Mutants of a nanobody against a hemerythrin-like protein

The target is a hemerythrin-like domain-containing protein from Agaricomycetes.

Target sequence: MSTLTDKIKEDHQEMYEYYDNYAKAKGNVDEQARWSRQLTWEVARHAVGEEIVVYPLMEKYMGDLGLKLANEDREQHQDVKQWLYELESIKPGTAEHEMQLKKIMDHLHDHNDSEEVNDLPRLEPHLGTQGSKDAAASFSRTKKFVPTRAHPSAPNKPPYETLAGFLALPVDRLKDLFSAFPTEEMKAKATSS

Starting nanobody, numbered sequentially along the chain: QVQLQESGGGLVQAGDSLRLSCAASGRTFIILFAGWFRQAPGKEREFVAASFFFDIYADSVKGRFTISRNNAKNTVYLQMNSLKPEDTAVYYCVAIVVFRSDNDFDIDFATYWGQGTQVTVSS

The predicted pose of the binder on its target:
């Protein structure tokens, strides 16, 4: 049903919503830390999905322009990777943390807008209707590490069951990867606002 | 088919450093997630570090261990500094990889574990 472009745009909107929740949590260090973690994982799984599914298609179907755009996008991802790594050492609830996350999000807005305006409109004709739907399905499979969005009446669960399944490990061995994610209570509060 | 082989383990003294390597070989793939887990005698396997989009560390090793990878060599590294007796364990490499089908629009996932390499830190 959904095209590749539709899925990419949905993910971009989810990032903006998580950042908005972070901003709304100003004054609550624990909530800001947890929303920052949720945003971090959403950005990470999205970027990896693009690197695995989207950028290789651009390279294959758009010639020299596709390679150039794909490499520019990868470089922009490397900037985000570095800044997210640095963010881990900045204490949530501080002005420094807010400034770093704002820098990341301003960069992502520009990157995401360029993908939606320049990259994807040029790629989609090469994929065709069915190819775009197939690529969207493949992109969606790369997203299994982090839930995309909590339903207001059915809160999301942390994604450690998905990673545990891939690794064939009990969920308990992975919980510290996800211990700073928004609680079910925090997610319910955010969606009801 | 992909195979992971760890190397670089051994016996060292507290405060020493070691570098573990995990070489992946086989058919062409893209690494989605690569990481290290460890299992001490009588304990369950626990997470140590992972390379995903960004590097992730267990709290017990943060600041002492560094994960890295060389995609051209399909190799993942774990630099372990300031080793402690508590770091004694068998270290396992894991990778979640992605295979492309001949149809560019479809992908498959697979998970591979190494056989493990012993790290022993004496006091």

All structures and binding effects here are computed predictions, not laboratory measurements.

The D106R mutant is predicted to bind the target about as well as the template, meaning the best design so far. In CDR3, D106 only grazes target S138 and R141, while R106 forms a salt bridge with target D134. Binder F53 meanwhile loses target L84. An exposed ion pair competes with water, which may explain the lack of gain. D106 stays.

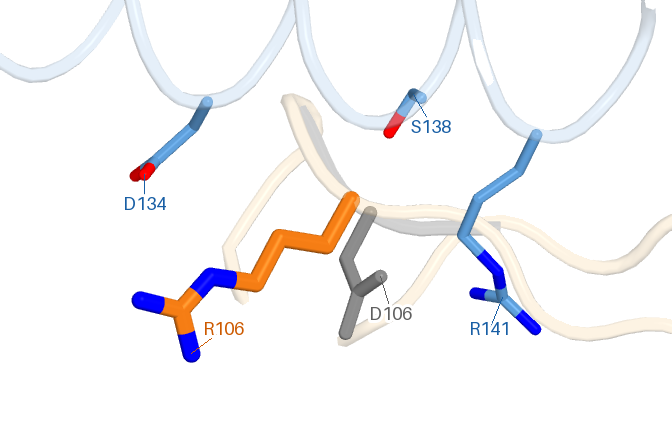
D106R beside target D134, S138 and R141, with the old side chain gray, the new one orange and target residues blue. Here and below, any dashes link polar atoms that lie close in one sampled model; a bond that most other predictions lack is treated as absent in the text.

With F105I installed, the nanobody is predicted to be a superior binder. This CDR3 position trades target L127 and G131 for A135, keeping L57, D134 and its backbone hydrogen bond to S138. Nearby, binder D102 gains a backbone hydrogen bond to target K60, while binder D104 loses its bond to target Y61. A compact aliphatic group may fit between these helices better than a ring. F105I enters the template.

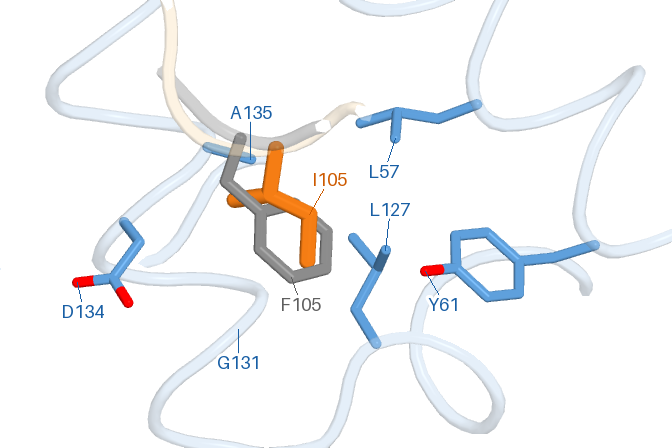
F105I with target L57, Y61, L127, G131, D134 and A135.

R100Y renders the binder neither more nor less potent in the prediction. Both side chains hydrogen-bond from CDR3 to the backbone of target I52, and the tyrosine rests against I52 instead of P56. The preserved bond may be why the exchange is tolerated. The template keeps R100.

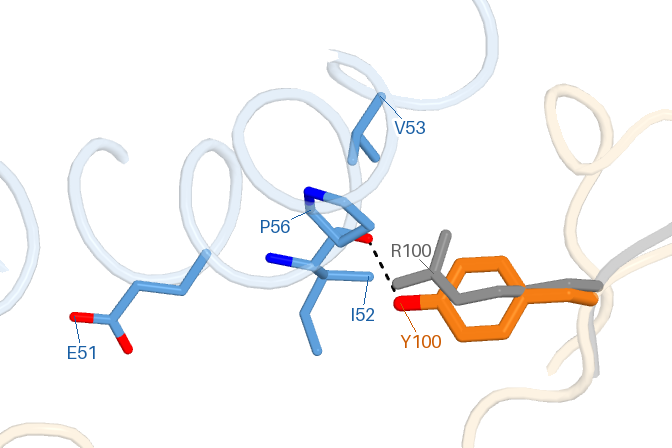
R100Y with target E51, I52, V53 and P56.

As a variant of the template, F53W+D55R+I107L+T111E is a stronger predicted binder. In CDR2, W53 retains the phenylalanine's contacts with target A44, A47, V48 and K81 and adds V43, H77 and V80. It also hydrogen-bonds to target E51 and, through its backbone, to K81. Binder position 55 makes no lasting contact before or after. In CDR3, L107 adds target V53, and E111 settles against target L163, where the threonine hardly touched the target. The binder also repositions, so this mutant alone cannot apportion credit. All four mutations are carried forward.

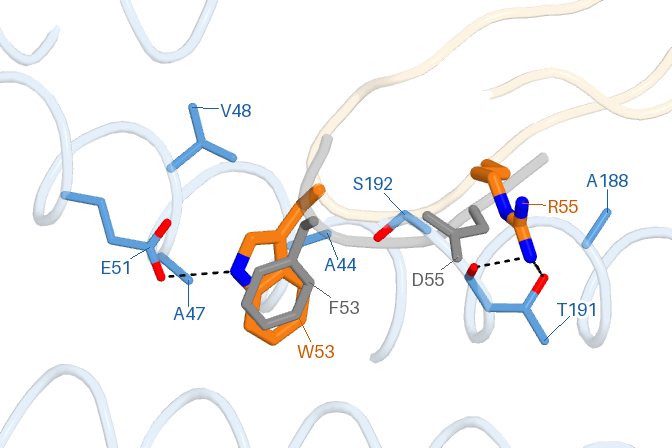
F53W and D55R with target A44, A47, V48, E51, A188, T191 and S192.

Assuming the binder acquires the reversion W53F, the complex is expected to be less stable. The phenylalanine gives up target V43, H77 and V80 and the hydrogen bonds to E51 and K81. This isolates a contribution from the tryptophan, probably because indole both covers more surface and offers an NH to the glutamate. W53 is retained.

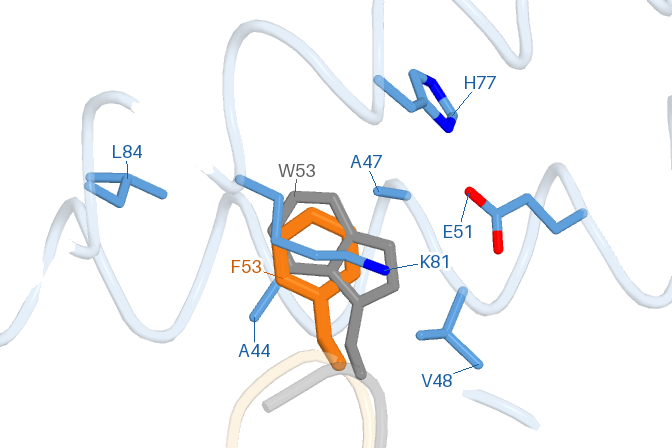
W53F with target A44, A47, V48, E51, H77, K81 and L84.

Our model estimates that W53P greatly diminishes binding. The mutant cannot be placed reliably on the target, so its contacts are unknown. Proline lacks the indole's bulk and hydrogen-bond donor, and it may also distort CDR2. The mutation is dropped.

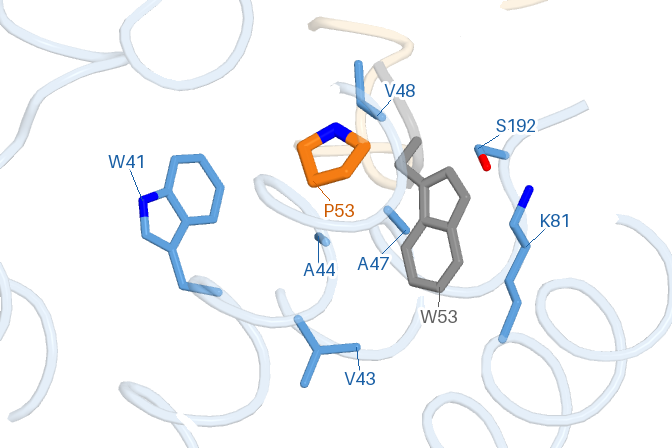
W53P laid onto the template's pose, with target W41, V43, A44, A47, V48, K81 and S192.

The Y57R mutant is a worse predicted binder than the template. Y57 in CDR2 has no persistent contact, and the arginine merely brushes target D176, L177 and S179. In CDR3, binder D102 and N103 lose backbone hydrogen bonds to target K60 and Y61, although binder D104 gains a salt bridge with K60. The local contacts do not explain the decline. Y57 stays.

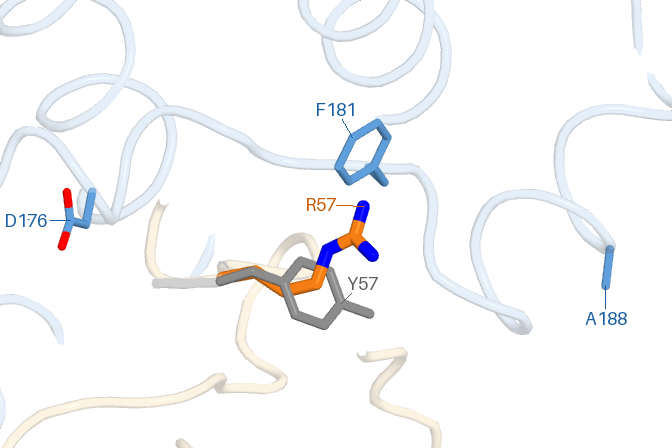
Y57R with target D176, F181 and A188.

With L32M+R55T+D104I+I105Y installed, the nanobody is predicted to be a far inferior binder, and no dependable complex emerges. In the template, L32 of CDR1 lies against target T142 and F145, D104 against target K60, and I105 against target L127, G131, D134 and A135, while R55 is free. Tyrosine might crowd the site that preferred isoleucine to phenylalanine, but no single mutation can be blamed. None is kept.

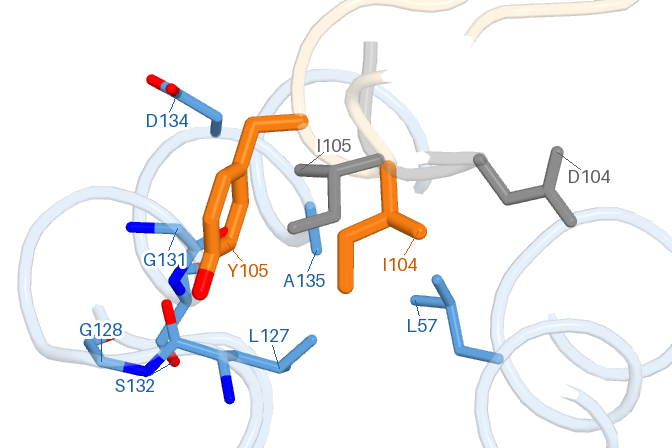
I105Y and D104I laid onto the template's pose, with target L57, L127, G128, G131, S132, D134 and A135.

Y112S leaves the binder's predicted potency about the same. Y112, at the end of CDR3, leans on H151 in a target loop, which the serine scarcely reaches. That contact appears to contribute little. The template is unchanged.

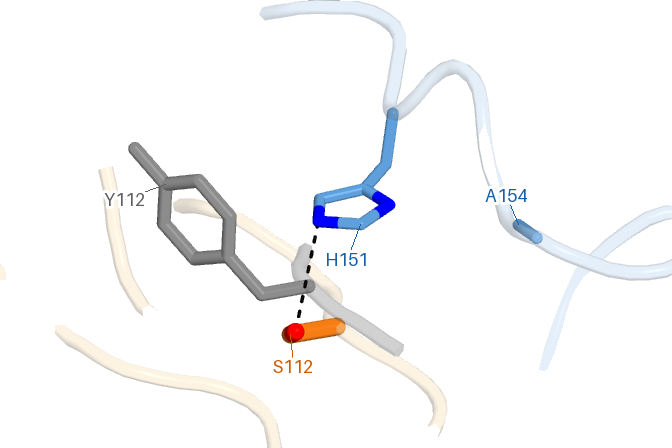
Y112S with target H151 and A154.

As a variant of the template, N103Q is a weaker predicted binder. The backbone of N103 hydrogen-bonds to target Y61, whereas Q103 only skims target K60, and binder I105 loses target L127. Since the lost bond involves the main chain, asparagine may help by supporting the local shape of CDR3. N103 remains.

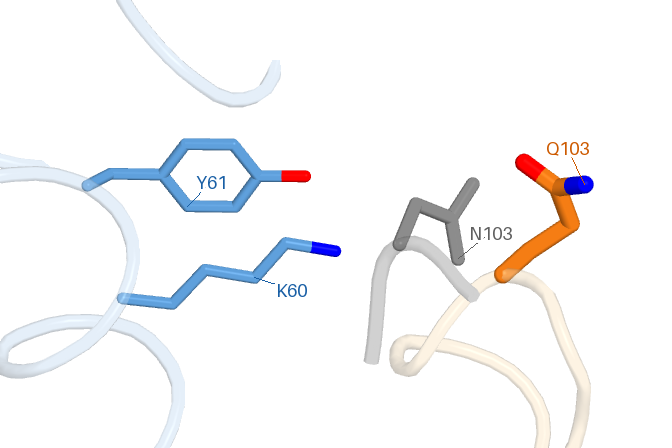
N103Q with target K60 and Y61.

Assuming the binder acquires F33M+V94A+I96T+I105L, the modelled complex is less stable. M33 in CDR1 keeps target L163 and L167 but loses F145. A94 still meets target L163, while T96 loses target F145 and keeps only a faint touch on L163 and A164. L105 exchanges target L127 and G131 for L57 and S138, and the binder sits differently. Thinner hydrophobic cover over target F145 and L163 is a plausible cause, though the mutations are not separated. The set is discarded.

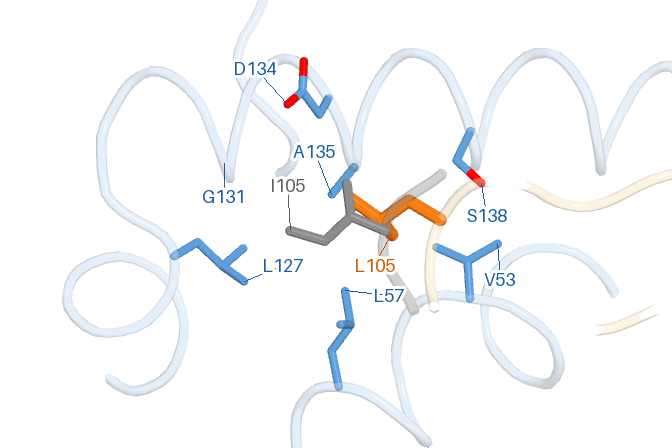
I105L with target V53, L57, L127, G131, D134, A135 and S138.

Our model estimates that F54G sharply reduces binding. The ring of F54 in CDR2 covers target T40, A44, K81 and L84, and glycine holds none of them. The binder moves, and its I105 loses target L127 and G131. The ring probably helps anchor the whole binder, and glycine may also loosen the loop. F54 is retained.

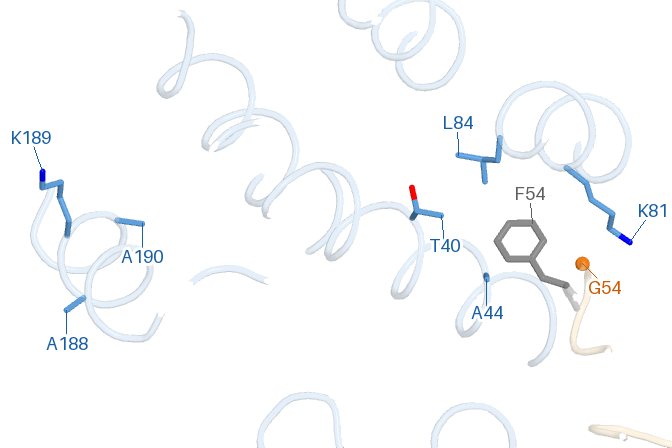
F54G with target T40, A44, K81, L84, A188, K189 and A190.

The I105V mutant is predicted to bind the target worse than the template does. Valine keeps target D134, A135 and the backbone bond to S138, but contacts L57 in place of L127 and G131. Binder N103 loses its bond to target Y61, while binder D104 gains a salt bridge with target K60. Taken with the phenylalanine result, this suggests a size optimum, with valine slightly too short. I105 stays.

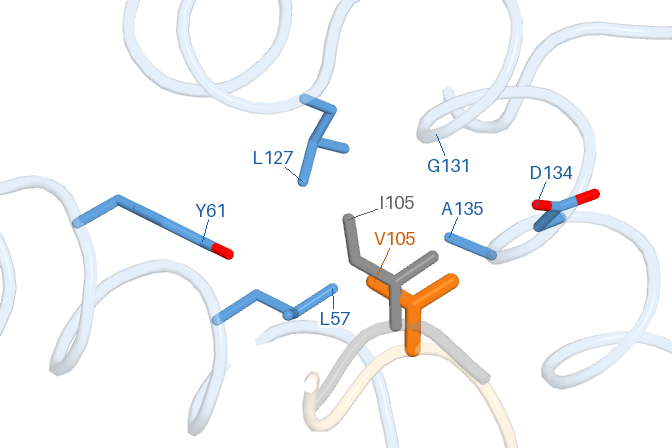
I105V with target L57, Y61, L127, G131, D134 and A135.

With F54Y+D59H+N103Y+Y112S installed, the nanobody is expected to bind far worse, and the model finds no trustworthy placement for it. Y112S was neutral alone, and binder D59 has no stable contact to lose. Suspicion therefore falls on the hydroxyl added at binder position 54, near target A44 and L84, or the bulk added at 103, near target Y61. Both positions have been sensitive, but neither tyrosine is tested alone. The template stands.

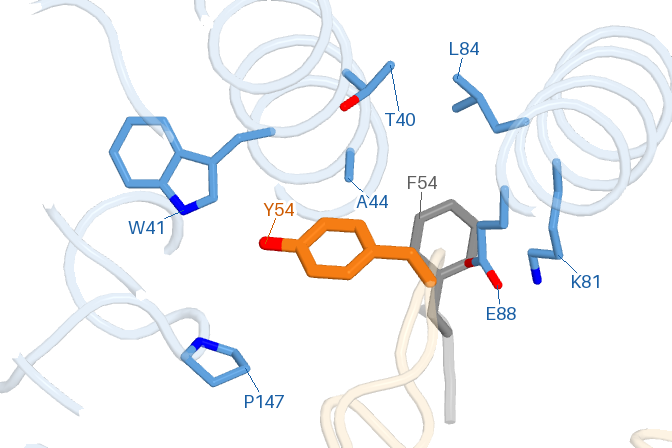
F54Y with target T40, W41, A44, K81, L84, E88 and P147.

F109Q renders the binder more potent in the prediction. In CDR3, F109 lies against target R141, T142, P147 and T148. The glutamine keeps P147 and the main-chain hydrogen bonds with T148, moves onto F145, and adds a hydrogen bond to the backbone of V146. Binder I30 also gains target I52. An amide can satisfy exposed backbone groups in this target loop as a phenyl ring cannot, which likely accounts for the gain. F109Q joins the template.

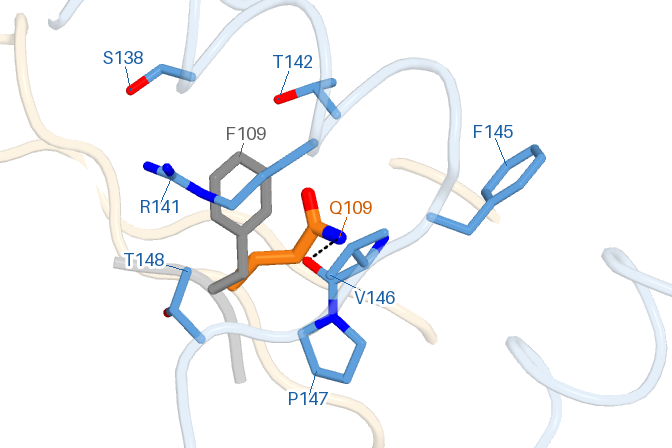
F109Q with target S138, R141, T142, F145, V146, P147 and T148.

As a variant of the template, D104P is a much weaker predicted binder. The proline leaves target K60 for P56 and L57. In CDR2, binder W53 loses target V43 and its backbone bond to K81, and binder I56 trades target L177 for W41, while binder R55 picks up target Y85. Proline removes a charge and restricts the backbone, which may bend CDR3 enough to disturb the distant CDR2 contacts. D104 is kept.

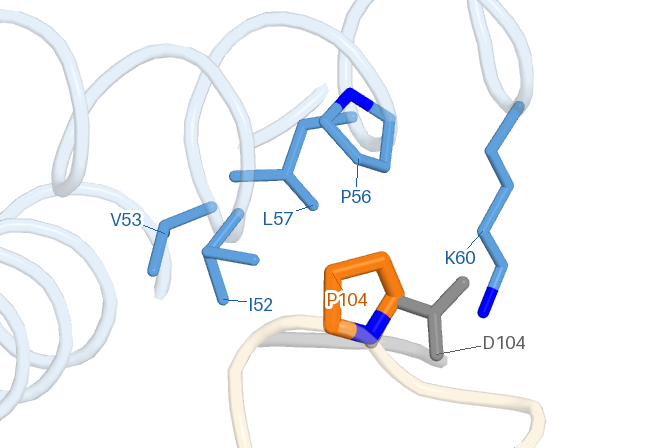
D104P with target I52, V53, P56, L57 and K60.

The best design overall carries F53W+D55R+F105I+I107L+F109Q+T111E. It is predicted to bind far better than the starting nanobody, and its interface is modelled with confidence.

Final sequence: QVQLQESGGGLVQAGDSLRLSCAASGRTFIILFAGWFRQAPGKEREFVAASFWFRIYADSVKGRFTISRNNAKNTVYLQMNSLKPEDTAVYYCVAIVVFRSDNDIDLDQAEYWGQGTQVTVSS

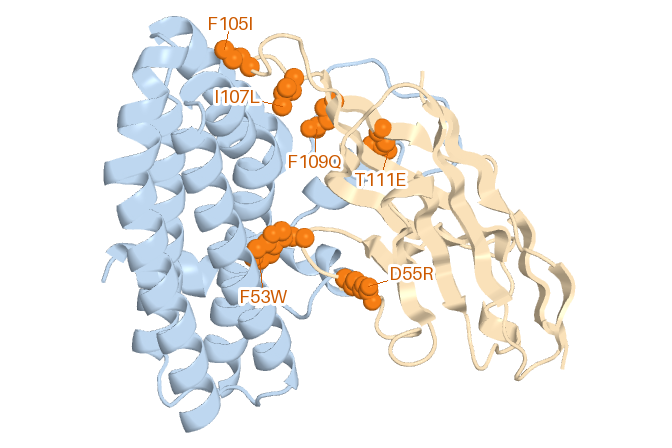
The whole final complex, with the target pale blue, the binder pale orange and side chains that differ from the start as orange spheres.

Against this target, the predictions favor large aromatics in CDR2. Binder position 53 does best with tryptophan, which spans the helical surface from target V43 to K81 and hydrogen-bonds to E51, with F54 alongside on target T40 and A44. In CDR3 they favor isoleucine at 105, by target G131 and A135, over phenylalanine or valine, and glutamine at 109 to bond with the backbone of the target loop at V146. Binder N103 and D104 are best left in place by target Y61 and K60. Hydrophobic side chains at binder positions 32, 33 and 96 cover the patch around target F145 and L163, though they are only varied in combinations.

The predictions disfavor shrinking binder positions 53 or 54, proline at 53 or 104, glutamine at 103 and arginine at 57. The substitutions tried singly at binder positions 100, 106 and 112 make little predicted difference, even when one adds a salt bridge.